Nanobody design against a DUF3168 domain-containing protein

Target, a DUF3168 domain-containing protein: MDPQQEIFTELRARLLRLFPNSVYDGALPDASTPYPFLYLGESTADDDANKSAVFGEVTQSVHVWMADVKKRGTLSSMMLDVKKVARAINRTKNFQWQVSGIHQTILPDKTTKTPLLHGVVEMTFSFS

Starting nanobody, numbered sequentially along the chain: EVQLVESGGGLVQAGGSLRLSCVASGITLKHRILAWYRQPPGNERDWVATIDGRLKLYADSVKGRFTVSRDNAKNTLYLQMNSLEPEDTATYYCWDLRTDIWGQGTLVTVSS

The two are predicted to dock like this:
């Protein structure tokens, strides 16, 4: 009955089907974790969106790490897949959903011994 | 309008500490993905730290010395910088993912 938990659980489940054994949440996985992997970050809920038909919004971030900096196109494709998964979520047990916003970026991680690519997709889901 | 304003920079001797602040107006920083970047003189802007809720990420060059945090009541992002080195000399910028807005920057100079 918690909309924040319902959308998180649904998103996580769908991402795991697309990226088996590669989706984490809570604590970051340890350094031995194979790349690429996804991490579900901050999830926040806001009630009383300024529309009478919308009960609220949930914002959820997904982080994607890739070890091979030459695979920027592959990272972009994975981020596109995350967005497609999110947009396909129209209903959970107690709520209807619509993606109302997506913000994304790719962050260069040039300060480590092994250069990484770090994609961030922040998605806002409206529920009713 | 959305604005980010950094402060707290200055001249400090190596080994010293500074705390940078980034005060936001026009947006609420609570629950946002925020980052610190720095631009050393004559160089490109480099990522320093990111905060996403309880997730805090740091560039290897600053791990153990810098701490990012957020005070939601003051709508302010912080960067606590300890054990400063001359290589930390740069203009420091805060950045908000959702708006893609940067502050104007605050200069940190670390002398030997």
């Amino acid at each position: 009955m918690d909309p924040q938990q319902e959308i998180f659980t649904e998103l996580r489940a769908r991402l795991l089907r697309l990226f088996p054994n590669s989706v984490y949440d809570g604590a970051l996985p340890d350094a031995s974790t194979p790349y690429p992997f996804l991490y579900l970050g901050e999830s926040t809920a806001d009630d009383d969106a300024n529309k009478s038909a919308v009960f609220g919004e949930v914002t959820q971030s997904v982080h994607v790490w890739m070890a091979d900096v030459k695979k920027r196109g592959t990272l972009s494709s994975m981020m596109l897949d995350v967005k497609k998964v999110a947009r396909a979520i129209n209903r959970t047990k107690n709520f209807q959903w619509q993606v109302s916003g997506i913000h994304q970026t790719i962050l260069p991680d040039k300060t480590t011994k092994t250069p990484l690519l770090h994609g961030v997709v922040e998605m806002t889901f409206s529920f009713s | 309008e959305v604005q980010l304003v950094e402060s707290g920079g200055g001249l400090v001797q190596a080994g010293g500490s500074l705390r940078l602040s980034c005060v936001a107006s026009g947006i609420t920083l609570k629950h946002r993905i925020l980052a610190w970047y720095r631009q050393p003189p004559g160089n490109e802007r480099d990522w320093v730290a990111t905060i996403d809720g309880r997730l805090k990420l740091y560039a290897d060059s600053v791990k153990g010395r810098f701490t990012v945090s957020r005070d939601n009541a003051k709508n302010t992002l912080y960067l606590q910088m300890n054990s400063l080195e001359p290589e930390d000399t740069a203009t420091y910028y805060c950045w908000d993912l959702r708006t893609d807005i940067w502050g104007q920057g605050t200069l940190v100079t670390v002398s030997s």

All structures and binding effects described here are computed predictions, not laboratory measurements.

1. What happens when the binder's CDR2 loop receives two polar replacements, Leu55Thr and Leu57His? The design is predicted to bind worse than the starting nanobody. Neither can be placed reliably on the target, so contacts cannot explain the difference. The starting sequence remains the baseline, the best design so far and the one to which new replacements are applied.

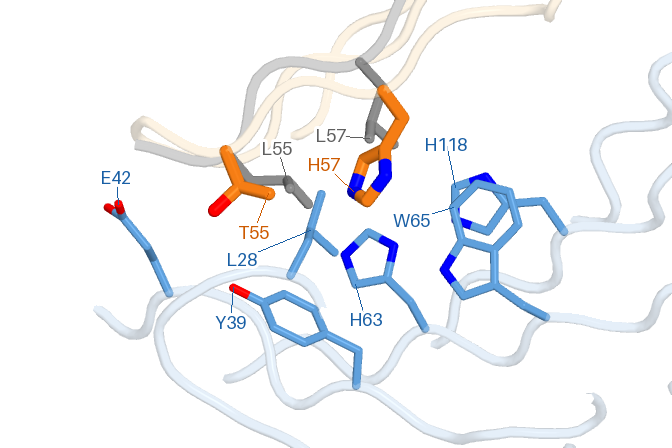
Leu55Thr and Leu57His, with old side chains in gray, new ones in orange, and target residues including Leu28, Tyr39, His63 and Trp65 in blue. Here and below, any dashes link polar atoms that lie close in one sampled model; some don't hold up in repeat predictions, and the text doesn't count them.

2. How does Thr50Met in CDR2 fare together with Leu97Phe in CDR3? The modelled interaction gets much stronger. The binder now has a defined position, with Phe97 lying against target strand residues His103, Gln104, Thr105, Val120 and Glu122, while Met50 only grazes target Leu107 and His118. A flat aromatic ring plausibly covers this surface better than leucine, although the pair does not show which replacement matters more. Both enter the baseline.

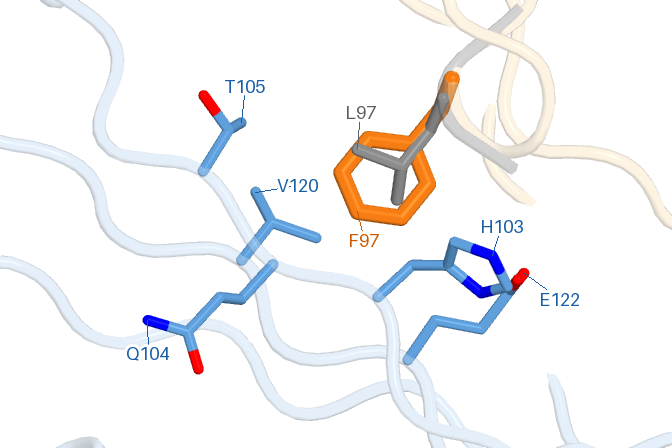
Leu97Phe with target His103, Gln104, Thr105, Val120 and Glu122.

3. What is the effect of Arg54Leu and Leu57Trp, both in CDR2? The pair is computed to be unfavorable. Leu54 loses arginine's marginal contact with target Glu42. Where Leu57 rests on target Trp65, Trp57 also reaches target His63 and hydrogen-bonds to His118. Other contacts shift, with binder Glu44 gaining a salt bridge to target Lys110 and binder Leu55 leaving target His63. The rearrangement may cost more than the new bonds return, and neither replacement is kept.

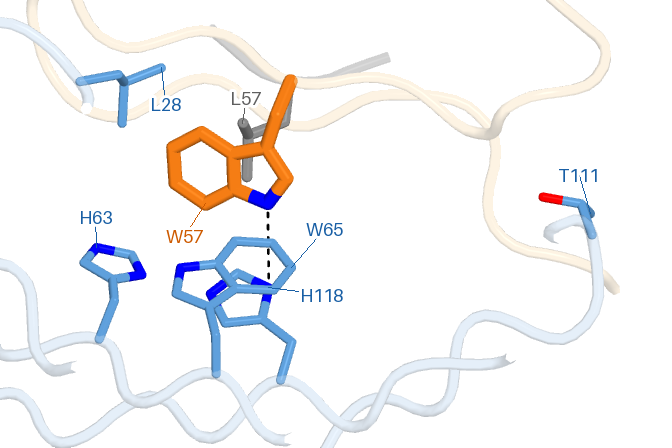
Leu57Trp with target residues including His63, Trp65 and His118.

4. Suppose CDR2 takes Met50Thr and Asp52Asn: what follows? Predicted binding is far worse, and the binder loses its defined position. In the baseline, Asp52 hydrogen-bonds to target Ser61 and His63, whereas Met50 makes only glancing contact. A neutral amide may serve those partners less well than a carboxylate, but the return to threonine could also contribute. Met50 and Asp52 stay.

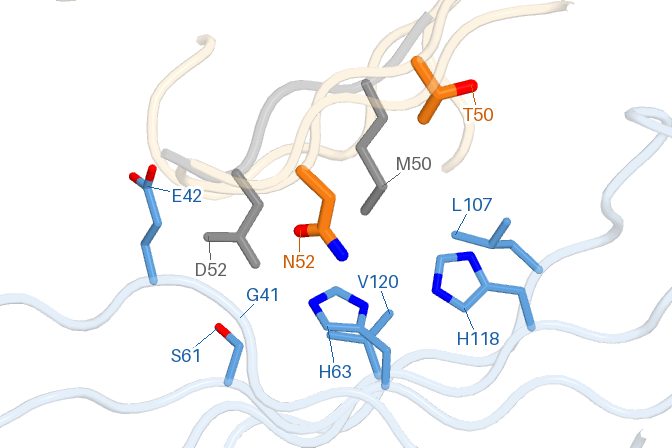
Met50Thr and Asp52Asn with target residues including Ser61, His63, Leu107 and His118.

5. What does Leu55Thr do on its own? The modelled interaction gets weaker. Leu55 nestles against target Leu28, Tyr39 and His63, and of these the shorter, more polar threonine keeps only Leu28. The binder gains some packing elsewhere but loses hydrogen bonds to the backbone of target Lys110 and Thr111. Leucine, whose nonpolar reach seems to suit this largely hydrophobic patch, is retained.

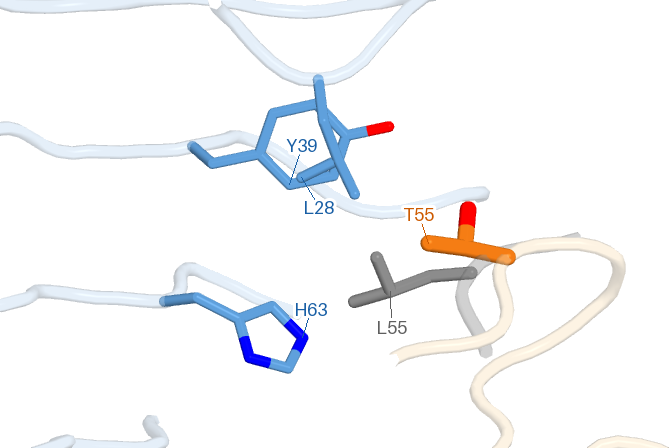
Leu55Thr with target Leu28, Tyr39 and His63.

6. How does the design respond to Phe97Leu and Arg98Asp in CDR3? It is predicted to bind much worse, with no reliable placement on the target. The baseline's Arg98 lies against target His103 and forms a salt bridge with target Glu122. Aspartate would bring a negative charge toward that glutamate just as the neighboring Phe97 ring is removed. Either change could account for the result, and the baseline stands.

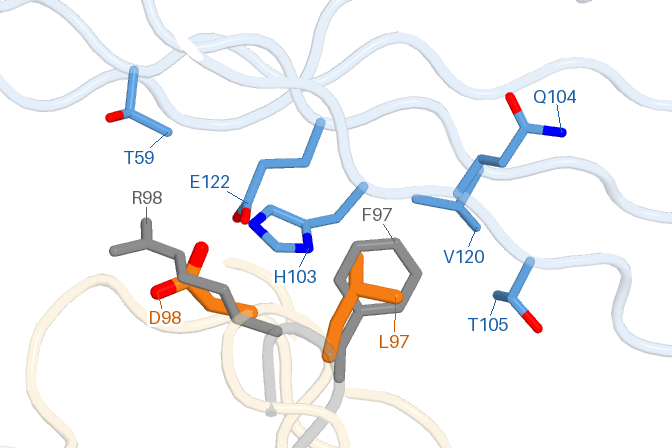
Phe97Leu and Arg98Asp with target residues including His103, Val120 and Glu122.

7. What comes of pairing Tyr58Asn in CDR2 with Phe97Tyr in CDR3? The combination is computed to be strongly unfavorable, and the binder's position becomes uncertain. Tyr58 only brushes target Lys110 and Thr111 in the baseline, while Phe97 fits against the strands around target Thr105 and Val120. An added hydroxyl may be hard to accommodate there, or losing the ring at 58 may unsettle CDR2. Neither replacement is carried forward.

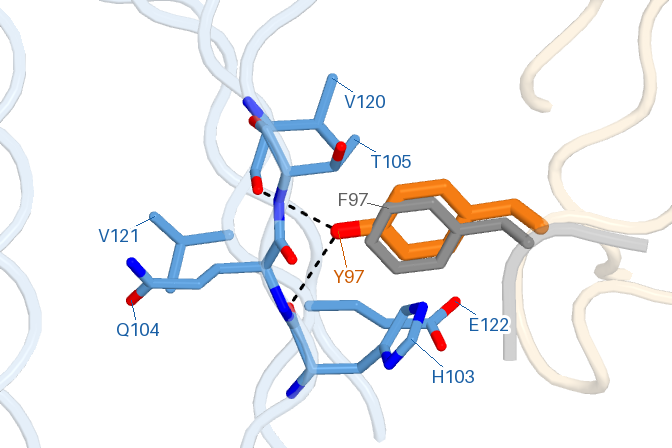
Phe97Tyr with target residues including His103, Thr105, Val120 and Glu122.

8. What if CDR3 carries Phe97Ile and Arg98His? The modelled interaction gets far weaker. Ile97 touches target Thr105 and Val120 but gives up the ring's contacts with His103, Gln104 and Glu122. His98 stays against target His103 and adds a backbone hydrogen bond there, yet offers target Glu122 a hydrogen bond in place of a salt bridge. Reduced coverage and lost charge are both plausible causes. The baseline is unchanged.

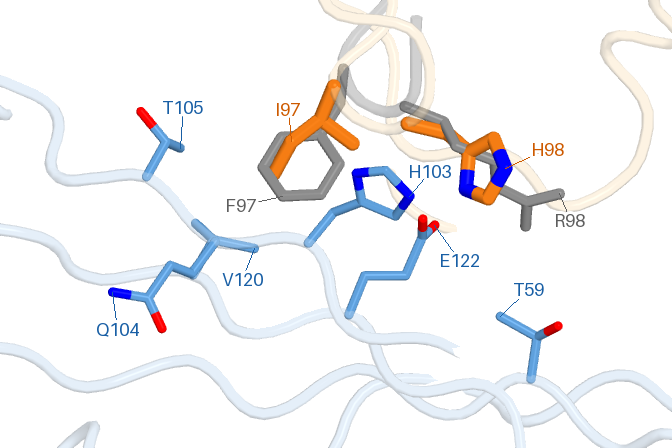
Phe97Ile and Arg98His with target residues including His103, Thr105, Val120 and Glu122.

9. How does a larger aromatic side chain, Phe97Trp, compare? This design is predicted to bind worse. Trp97 keeps most of phenylalanine's packing and hydrogen-bonds to target Thr105 and, through backbone, to target His103. However, binder Arg98 no longer rests on His103. The larger ring may crowd its neighbor, suggesting that fit matters here beyond aromatic character. Phe97 stays.

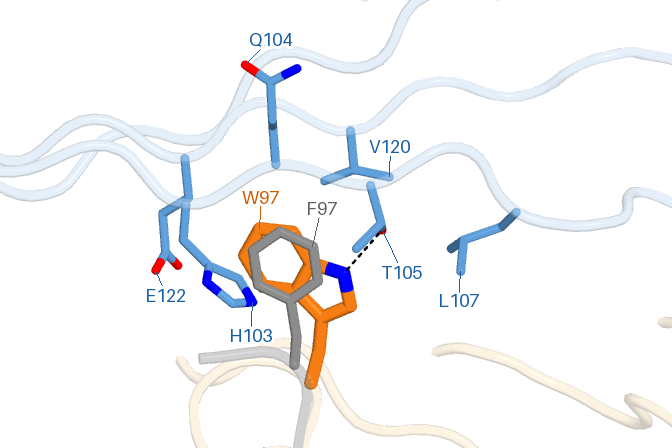
Phe97Trp with target residues including His103, Gln104, Thr105 and Glu122.

10. What does Gly53Arg in CDR2 change? Predicted binding stays about the same. Glycine scarcely meets target Glu42, whereas arginine lies against it, hydrogen-bonds to its backbone and to target Thr44, and forms a salt bridge with target Glu122. Meanwhile, binder Leu55 loses contact with target Tyr39. That loss, along with the cost of immobilizing a long side chain and stripping away its water, may cancel the gains. The baseline keeps Gly53.

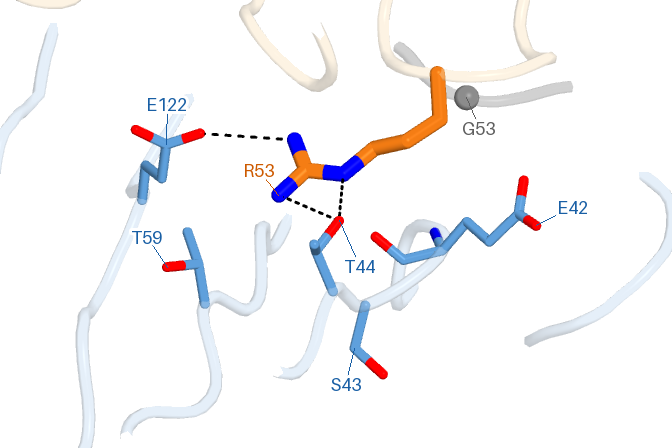
Gly53Arg with target residues including Glu42, Thr44 and Glu122.

11. What results from Asp52Trp in CDR2? The replacement is computed to be highly unfavorable, and no dependable complex emerges. Tryptophan cannot reproduce the carboxylate's hydrogen bonds to target Ser61 and His63, and it needs much more room. This single replacement supports the idea that the site favors a small, charged hydrogen-bond acceptor. Asp52 is retained.

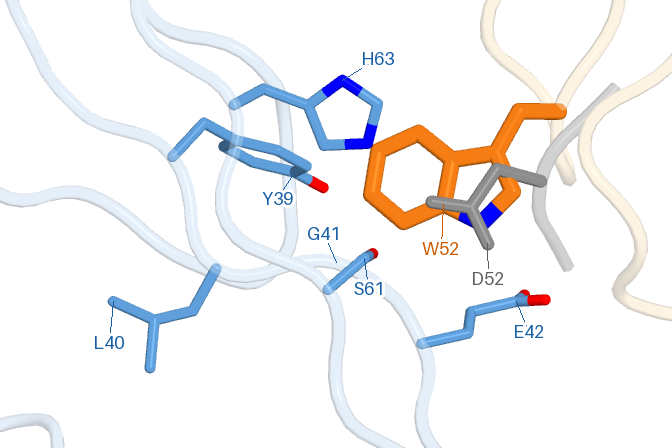
Asp52Trp with target residues including Tyr39, Glu42, Ser61 and His63.

12. What happens when Leu57Ala shortens a CDR2 side chain? The modelled interaction weakens. Alanine loses leucine's contact with target Trp65 and only skims target His118. Binder Asp60 also loses its backbone hydrogen bond with target Lys110 and sits near the like charge of target Asp109. Leucine's packing against the tryptophan ring may help hold this whole stretch in place, and Leu57 remains.

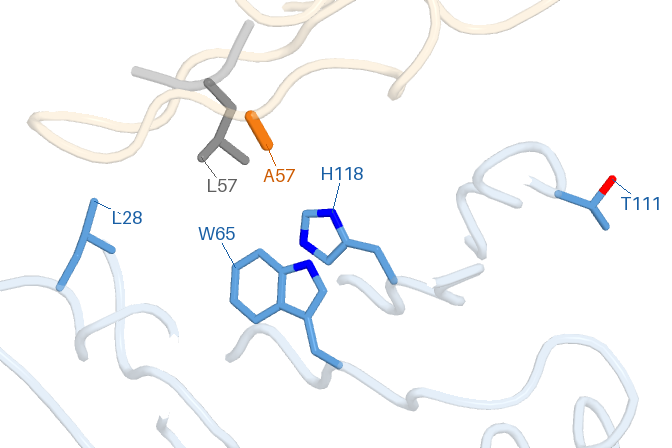
Leu57Ala with target Leu28, Trp65, Thr111 and His118.

13. How does Leu55Asp in CDR2 affect the design? It is predicted to bind far worse and no longer settles in a clear position. In the baseline arrangement, a carboxylate would face target Leu28, Tyr39 and His63, where burying a charge is probably costly. Together with the milder loss for threonine, this points to a preference for nonpolar packing. Leu55 stays.

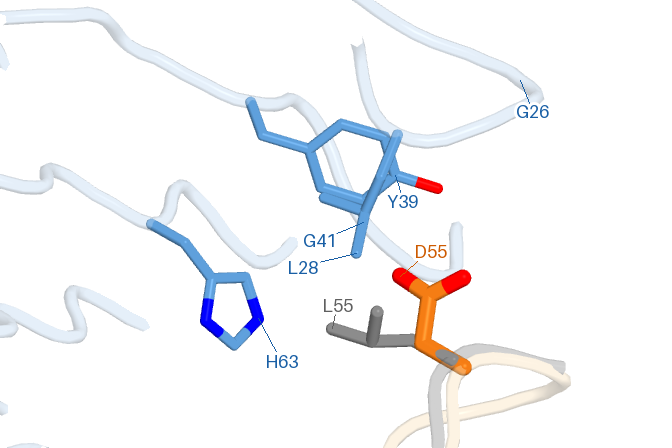
Leu55Asp laid onto the baseline's pose, with target residues including Leu28, Tyr39 and His63.

14. What is the effect of Asp100Ser in CDR3? The design is predicted to bind better. Neither aspartate nor serine makes a lasting contact with the target, so the contacts do not explain the gain. An effect on loop shape or overall charge is possible but unproven. Ser100 joins Met50 and Phe97 in the baseline.

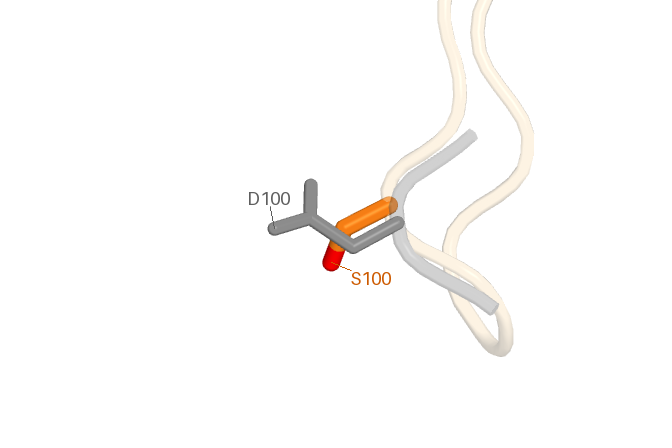
Asp100Ser, with no target residue near enough to be drawn.

15. How do Ala59Thr in CDR2 and Arg98His in CDR3 fare together? The modelled interaction becomes much weaker. Ala59 lightly touches target Lys110 and Thr111, while Thr59 grazes only Lys110. His98 remains against target His103 but again trades the salt bridge with target Glu122 for a hydrogen bond. The parallel with design 8 suggests that mostly neutral histidine is a poor substitute for arginine, though neither design isolates it. Both replacements are dropped.

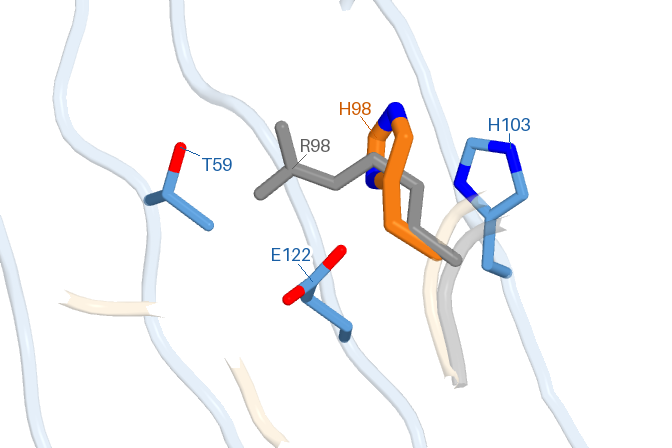
Arg98His with target Thr59, His103 and Glu122.

16. What follows from Ala59Tyr in CDR2? The replacement is computed to be strongly favorable. Where alanine hardly reaches the target, Tyr59 lies along target Asp109 and Lys110 and hydrogen-bonds to the backbone of target Pro108. Binder Trp47, in the framework, also gains a hydrogen bond to that backbone and contact with Asp109, while binder Asp60 leaves target Thr112. Tyrosine seems to supply both the reach and the polar tip to engage this junction of strand and loop. It enters the baseline.

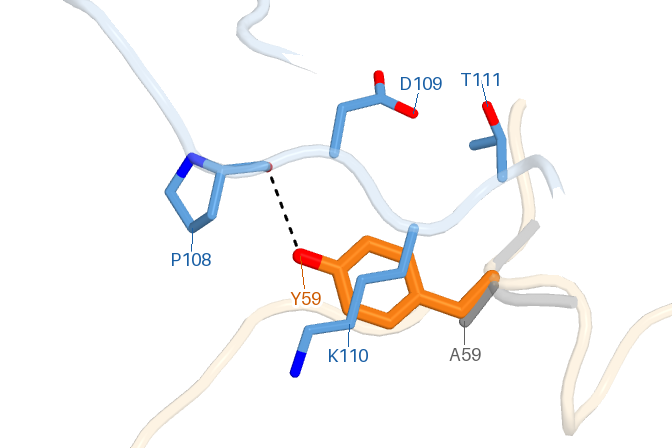
Ala59Tyr with target Pro108, Asp109, Lys110 and Thr111.

17. What if His31Asn in CDR1 accompanies Arg98Asn in CDR3? Predicted binding is much worse. Asn31 preserves histidine's contact with target Thr44. Asn98 hydrogen-bonds to target His103 and Glu122 but lacks arginine's packing and salt bridge. The contact changes point toward position 98, although a contribution from position 31 cannot be excluded. Neither replacement is kept.

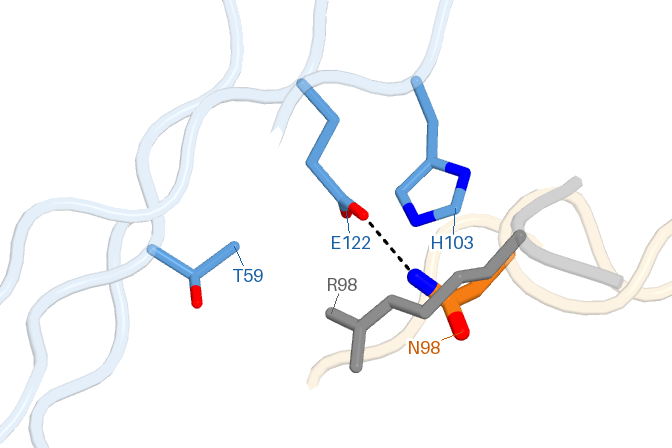
Arg98Asn with target Thr59, His103 and Glu122.

The best design overall is design 16, which carries Thr50Met, Ala59Tyr, Leu97Phe and Asp100Ser and is predicted to bind far better than the starting nanobody.

Its sequence is: EVQLVESGGGLVQAGGSLRLSCVASGITLKHRILAWYRQPPGNERDWVAMIDGRLKLYYDSVKGRFTVSRDNAKNTLYLQMNSLEPEDTATYYCWDFRTSIWGQGTLVTVSS

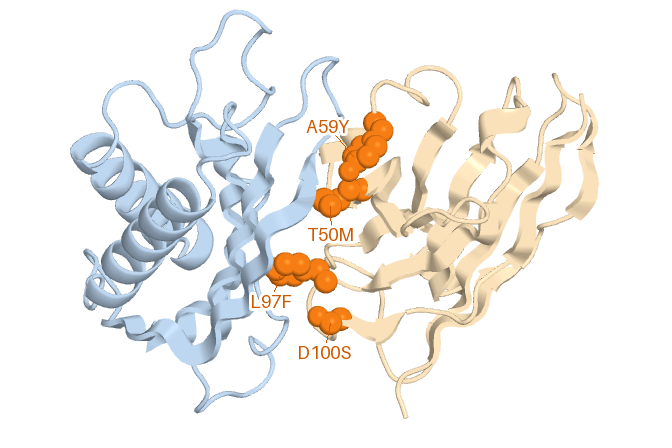
The whole final complex, with the target in pale blue, the binder in pale orange, and side chains that differ from the start as orange spheres.

In CDR3, the predictions favor phenylalanine at binder position 97, covering the target strands around His103, Thr105 and Val120, and arginine at 98, pairing with target Glu122. Tryptophan at 97 is computed to be unfavorable on its own. Every design that replaces Arg98 or exchanges Phe97 for leucine, isoleucine or tyrosine is predicted to bind far worse, although each carries two replacements. Serine is preferred to aspartate at 100, for reasons the contacts leave open.

In CDR2, the predictions favor aspartate at 52 for target Ser61 and His63, leucine at 55 for target Leu28, Tyr39 and His63, leucine at 57 for target Trp65, and tyrosine at 59 for target Pro108 through Lys110. The binder's framework supports that last region through Trp47, a salt bridge from Asp46 to target Lys110, and a backbone hydrogen bond from Asp60 to the same lysine. Binder His31 rests on target Thr44, and the separate value of Met50 is unknown.

The predictions argue against polar or charged side chains at 55, bulk at 52, and trimming 57 to alanine. They also caution against judging a design by its new hydrogen bonds, since several designs gain them while disturbing existing packing and show no computed benefit.